The target is a DUF4258 domain-containing protein from Paenibacillaceae.

Target sequence: MDHMKKYWSHELDCIRKGVNRQDGYQTTISPHYINDRFNNDSYADRVFSELDILWAISKGRIVEGYDSGENGRNGSNKGRNPEPERTIVGPAVSGDYCVVIVLMKTGTRFIVKTVFPADRDRYTKHIPTGGN

Starting minibinder sequence: MSEEEEEEEEKRALRRLAARIAKRRREEEEENGKPEGGNILFKMTPADRKELERIARRIRERRARQ

A model of the two together, with the target as the first chain:
Amino acid sequence: MDHMKKYWSHELDCIRKGVNRQDGYQTTISPHYINDRFNNDSYADRVFSELDILWAISKGRIVEGYDSGENGRNGSNKGRNPEPERTIVGPAVSGDYCVVIVLMKTGTRFIVKTVFPADRDRYTKHIPTGGN
Amino acid sequence: MSEEEEEEEEKRALRRLAARIAKRRREEEEENGKPEGGNILFKMTPADRKELERIARRIRERRARQ
């Protein structure tokens, strides 16, 4: 088993503290993501807001993680990740599941890189199947 | 009220909540300075969290009626 997985629950707790700026932790959203979303009038109902990101962080779980020099999420980036990443799968406010990618900049500084709809085939174990 | 009207009210409620959080964030930045690198900080009160939870529940209940 990858020993990094035993720390993911703690790391998510730190990310959550960073949302509230508690205990010296800080979680922010990349300006690149925010600028693209708010400056593009063609994004209607498919754009996830910061409220969706907050909700998914508070209700989700880290399900994947990649450290510096490892292949990325898709396996095609031949050890090219410059920074550790964590994949959070959780619900948007609507209840639809999304993926939030977090860069682990330091032990106390985290940056939400992007958010997108969760692939149900990839994340089957983490997305409830009932009712909806 | 129609399902389309309910959905539009939910979107308006979310936009108002987001605007309120953004305004509070800007006021804090004016007082205390911007965070490192210009990245945007989240700032929610417990009341904001409760309101978001209420809206999320309403959306889930509406969708379950379909």

All structures and outcomes described here are computed predictions, and none has been verified by measurement.

In trial 1, variant E53M+R63N shows a large loss of predicted affinity. In the binder's second helix, E53 originally rests against target W55, while R63 forms a hydrogen bond to the backbone of target S94 and a salt bridge with target D96. The variant cannot be placed reliably on the target, so neither substitution can be singled out. The starting design remains the current lead.

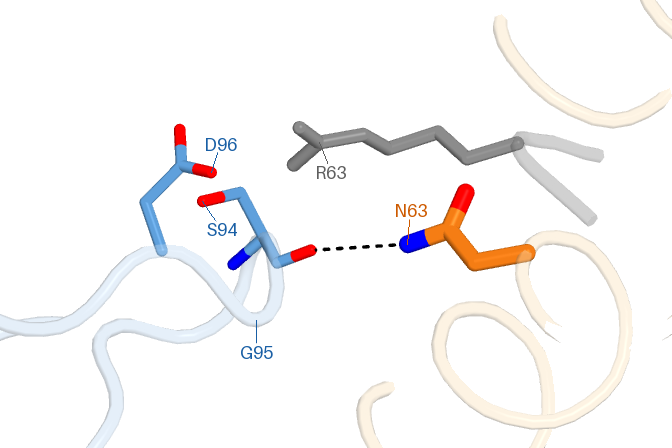
R63N near target S94, G95 and D96, with the old side chain in gray, the new one in orange and target residues in blue. Dashes in these pictures mark polar contacts in a single prediction; some don't hold up in repeat predictions, and the text doesn't count them.

In trial 2, the R63K variant keeps about the same modelled binding strength. Lysine retains the bond to the target S94 backbone but loses the salt bridge with target D96, suggesting that this charge pair is dispensable. The substitution is not carried forward.

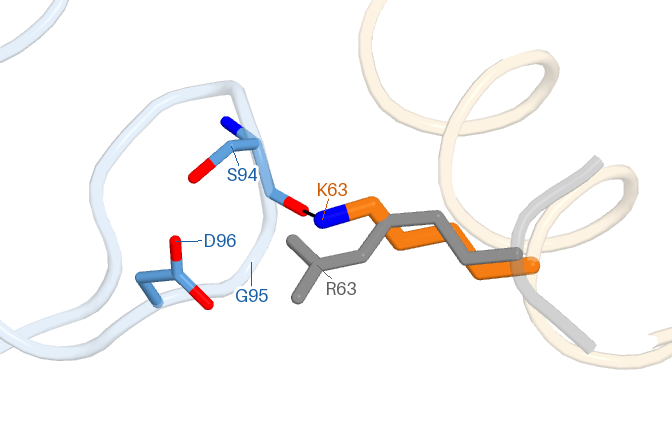
R63K beside target S94, G95 and D96.

Trial 3 tests N39H, which is expected to come out level with the current lead. In the binder's loop, histidine lies against target T28, P31 and I111, as asparagine does, but lacks the hydrogen bond to T28. That bond appears to contribute little, and N39 stays.

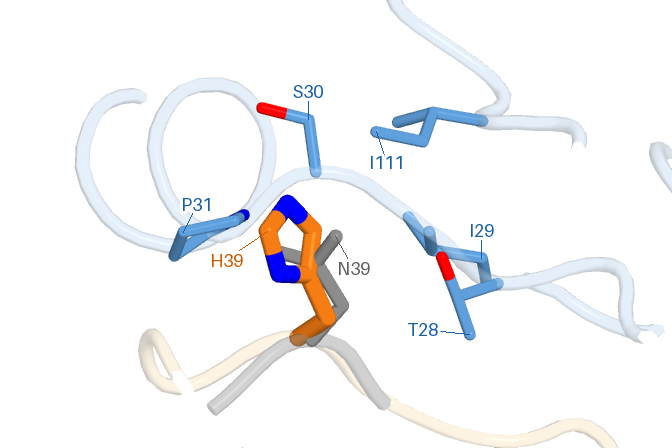
N39H with target T28, P31 and I111.

In trial 4, I40T+I59W brings a steep drop in predicted affinity. Beforehand, binder I40 pairs backbone to backbone with target I29 and contacts target I34, while I59 in the second helix meets target S94. No dependable complex emerges afterward, leaving it unclear whether the polar threonine, the bulky tryptophan or both are responsible.

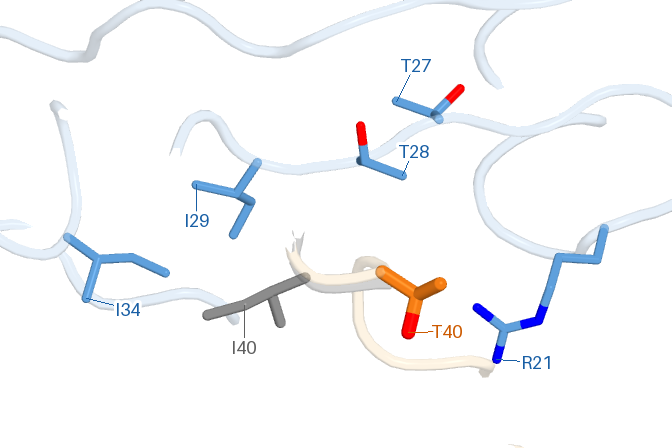
I40T with target residues including I29 and I34.

For the L14S+N39G variant of trial 5, computed binding strength shrinks. L14, in the binder's first helix, covers target L51 and V93, which serine only grazes. Glycine likewise gives up most of the contact that binder N39 makes around target T28. Lost packing is a plausible cause, although the two substitutions cannot be separated.

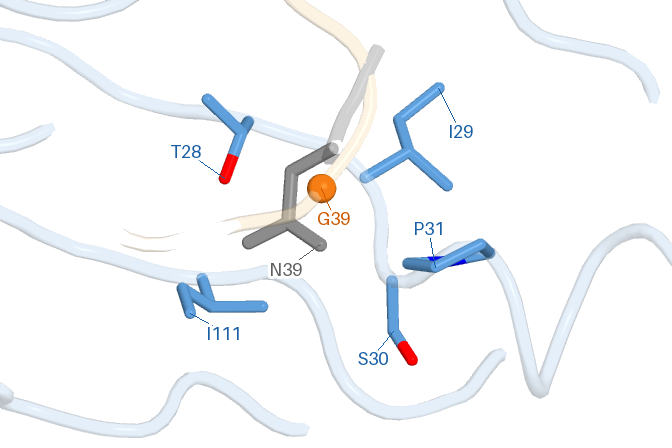
N39G with target T28, I29, P31 and I111.

Trial 6 tests M44F, which is predicted to come out ahead of the current lead. The binder's loop methionine contacts target L54, whereas phenylalanine reaches both L54 and target V19. The broad, rigid ring probably covers this hydrophobic patch more fully. Binder F42 also gains contact with target T27, and M44F is carried forward.

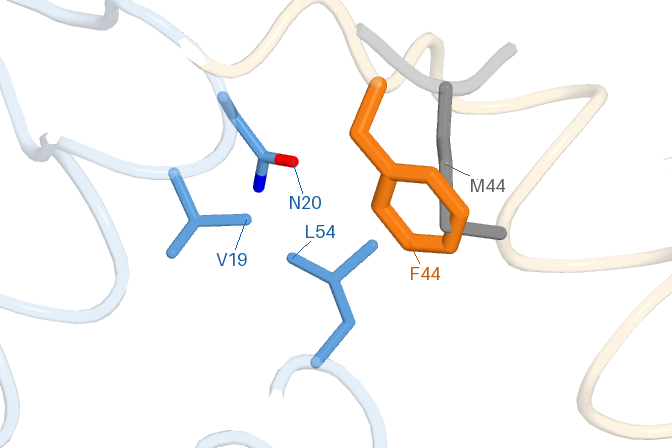
M44F with target V19, N20 and L54.

In trial 7, variant G37E+F42Y loses predicted affinity. Binder F42 sits among target V19, T27, T28, I29, E50 and L54, but tyrosine merely brushes V19. Binder E37 gains a salt bridge to target K105, and the binder shifts so that its N39 replaces I40 as the backbone partner of target I29. The added hydroxyl may fit poorly, or the glutamate may draw the loop out of register.

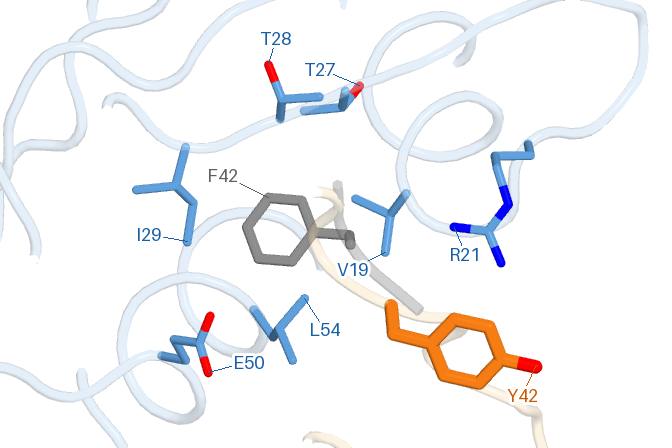
F42Y among target V19, T27, I29, E50 and L54.

For G38Y+E53M, in trial 8, the modelled strength of binding persists. Tyrosine, like the loop glycine it replaces, hardly reaches target P31, and methionine leans on target W55 as glutamate does. New hydrogen bonds from the loop to target V19, N20 and R21 bring no clear benefit, so the current lead stands.

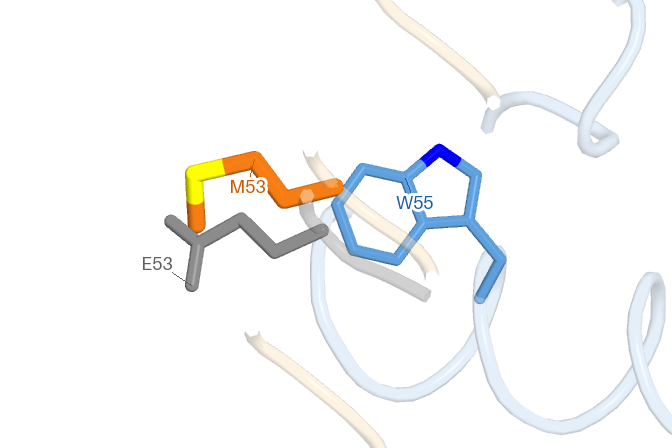
E53M next to target W55.

Trial 9 tests G38W+I40D, which is expected to fall far behind the current lead. Tryptophan settles against target Q26, T28 and R109, and aspartate forms a salt bridge with target R21. The binder shifts, however, and its residue 40 loses the backbone pairing with target I29. The new contacts apparently cannot compensate for the displaced loop.

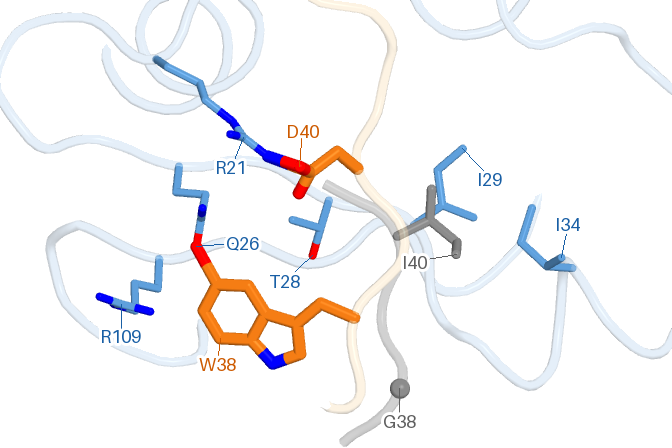
G38W and I40D with target R21, Q26, T28, I29, I34 and R109.

In trial 10, L52E causes a large loss of predicted affinity. The leucine, on the binder's second helix, nestles against target L51, W55 and V93, while the glutamate variant has no reliable bound arrangement. The likely reason is the cost of stripping water from a charge to bury it among nonpolar side chains.

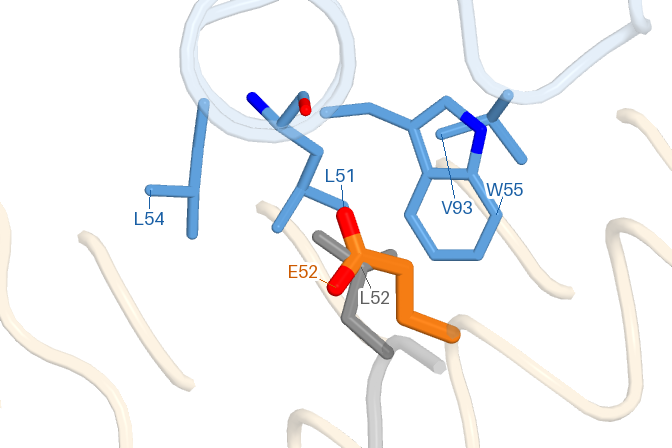
L52E with target L51, L54, W55 and V93.

For R49Q+R63Q, in trial 11, computed binding strength holds about steady. Binder Q49 hydrogen-bonds to target S58, which arginine only skims. Binder Q63 keeps the bond to the target S94 backbone without the salt bridge to target D96. Elsewhere, the second helix gains a salt bridge to target K59 and sheds some packing. These changes may offset one another, and neither substitution is kept.

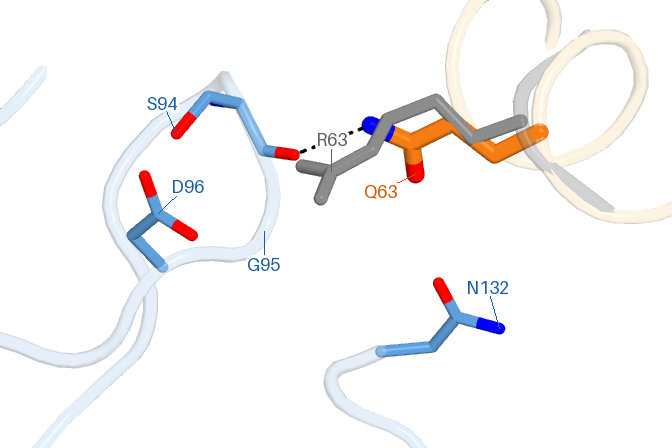
R63Q with target S94, G95, D96 and N132.

Trial 12 tests E28N+F42L, which is predicted to outperform the current lead. Asparagine gives up the first helix's salt bridge with target R21. Leucine retains the phenylalanine's contacts with target V19, T27, I29, E50 and L54 and adds a backbone hydrogen bond with T27, while binder F44 gains one with V19. A smaller hydrophobic side chain may let the loop lie closer to the target strand, though neither substitution is tested alone. Both are carried forward.

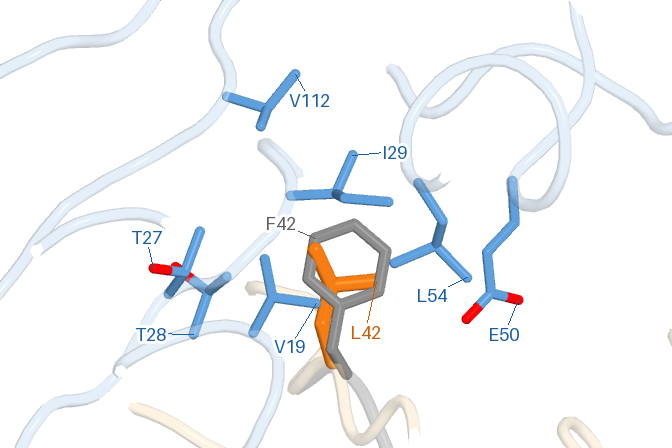
F42L among target V19, T27, I29, E50 and L54.

In trial 13, R60K leaves predicted affinity about the same. The arginine, in the binder's second helix, makes only marginal contact with target W55, and lysine has no persistent partner. The position seems peripheral, and R60 stays.

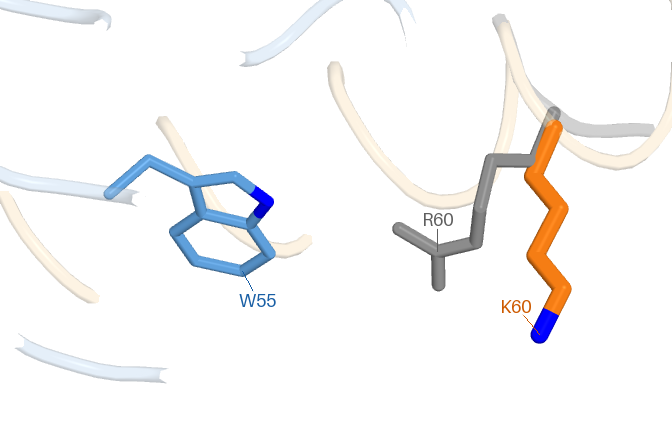
R60K with target W55.

For G37Y+N39F, in trial 14, modelled binding strength falls sharply. Tyrosine reaches target T28 and I111, while phenylalanine leaves the asparagine's site at T28 for target P31 and I34. In the shifted complex, binder F39 takes over the pairing with target I29 from binder I40. This slip resembles that in trial 7, which also replaces G37, hinting that the glycine helps set the loop's register, although neither trial isolates it.

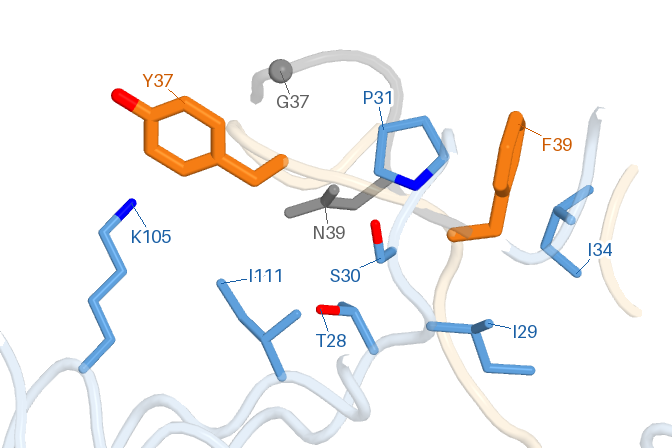
G37Y and N39F with target T28, I29, P31, I34 and I111.

Trial 15 tests R25H, which is expected to trail the current lead. Arginine extends from the binder's first helix to form a salt bridge with target E50. Histidine, shorter and mostly uncharged, scarcely reaches it. The missing charge pair probably explains the decline, which occurs despite a new hydrogen bond from binder N28 to target R21.

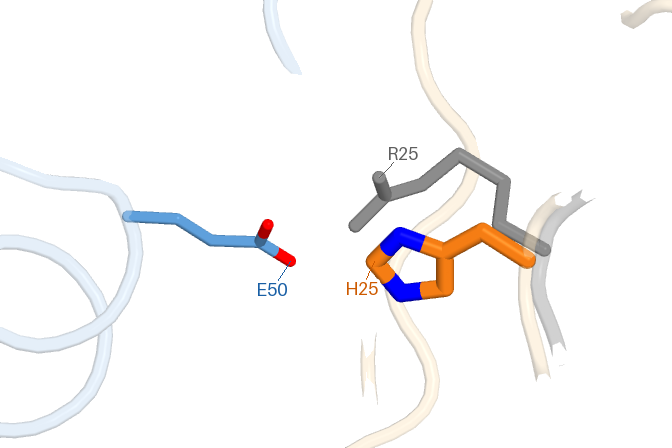
R25H with target E50.

In trial 16, variant K43N+R63K gains predicted affinity. Asparagine lies against target R21 just as the loop lysine does, and binder K63 keeps the bond to target S94 while losing the salt bridge to target D96. Because R63K alone is neutral in trial 2, albeit in an earlier design, K43N is the likelier contributor. No new contact accounts for the gain, but removing a positive charge beside target R21 may relieve repulsion. Both substitutions are carried forward.

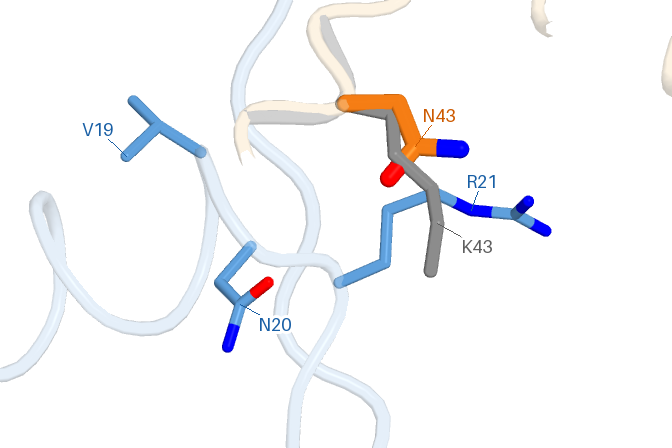
K43N with target V19, N20 and R21.

For N39E, in trial 17, computed binding strength is essentially unchanged. Glutamate preserves the hydrogen bond to target T28, adds packing with target P31 and I111, and forms a salt bridge with target R109. The contacts do not explain why no gain follows, and N39 is retained.

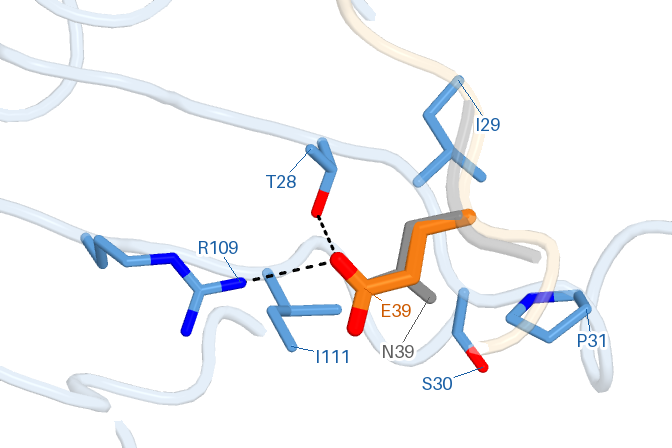
N39E with target T28, P31, R109 and I111.

Trial 18 tests I40Q, which is predicted to come out even with the current lead. Glutamine maintains the backbone pairing with target I29 and adds a hydrogen bond to target E50, while binder N39 loses its bond to target T28. Backbone placement seems to matter more here than a hydrophobic side chain. The substitution is not adopted.

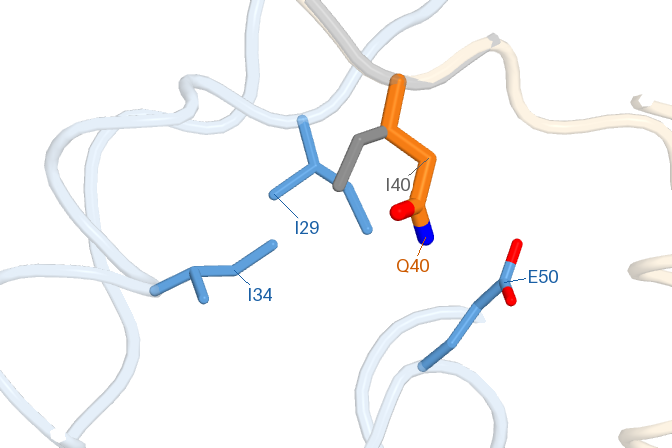
I40Q with target I29, I34 and E50.

The best design overall is the one from trial 16, carrying E28N+F42L+K43N+M44F+R63K. It is predicted to bind far better than the starting design, and its interface is modelled with confidence.

Final minibinder sequence: MSEEEEEEEEKRALRRLAARIAKRRRENEEENGKPEGGNILLNFTPADRKELERIARRIRERKARQ

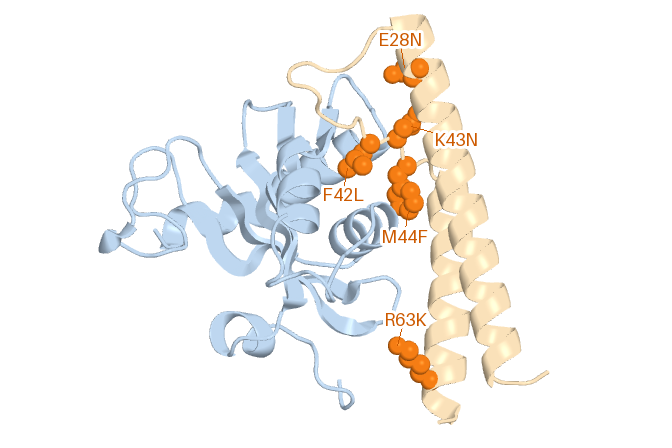
The whole final complex, with the target in pale blue, the binder in pale orange and side chains that differ from the start as orange spheres.

Against this target, the predictions favor a binder loop held by backbone hydrogen bonds, with binder positions 40, 42 and 44 paired to target I29, T27 and V19, respectively. The hydrophobic patch around target V19 and L54 is best served by phenylalanine at 44 and leucine at 42, the latter tested only alongside E28N. A neutral residue at binder position 43 appears preferable to a positive one beside target R21. On the helices, the predictions favor keeping hydrophobic L52 against target W55 and V93, probably L14 against target L51 and V93, and the long, positive R25 opposite target E50. Binder position 63 accepts arginine, lysine or glutamine, all of which reach the target S94 backbone.

The predictions disfavor a negative charge at binder position 52 and loss of the salt bridge at 25. They also disfavor the substitution pairs that displace the loop, each of which puts a bulky or charged residue in place of binder G37 or G38. Extra polar contacts from binder positions 39, 40 and 49 bring no clear predicted gain, so keeping the loop in register and the hydrophobic patches covered appears to come first.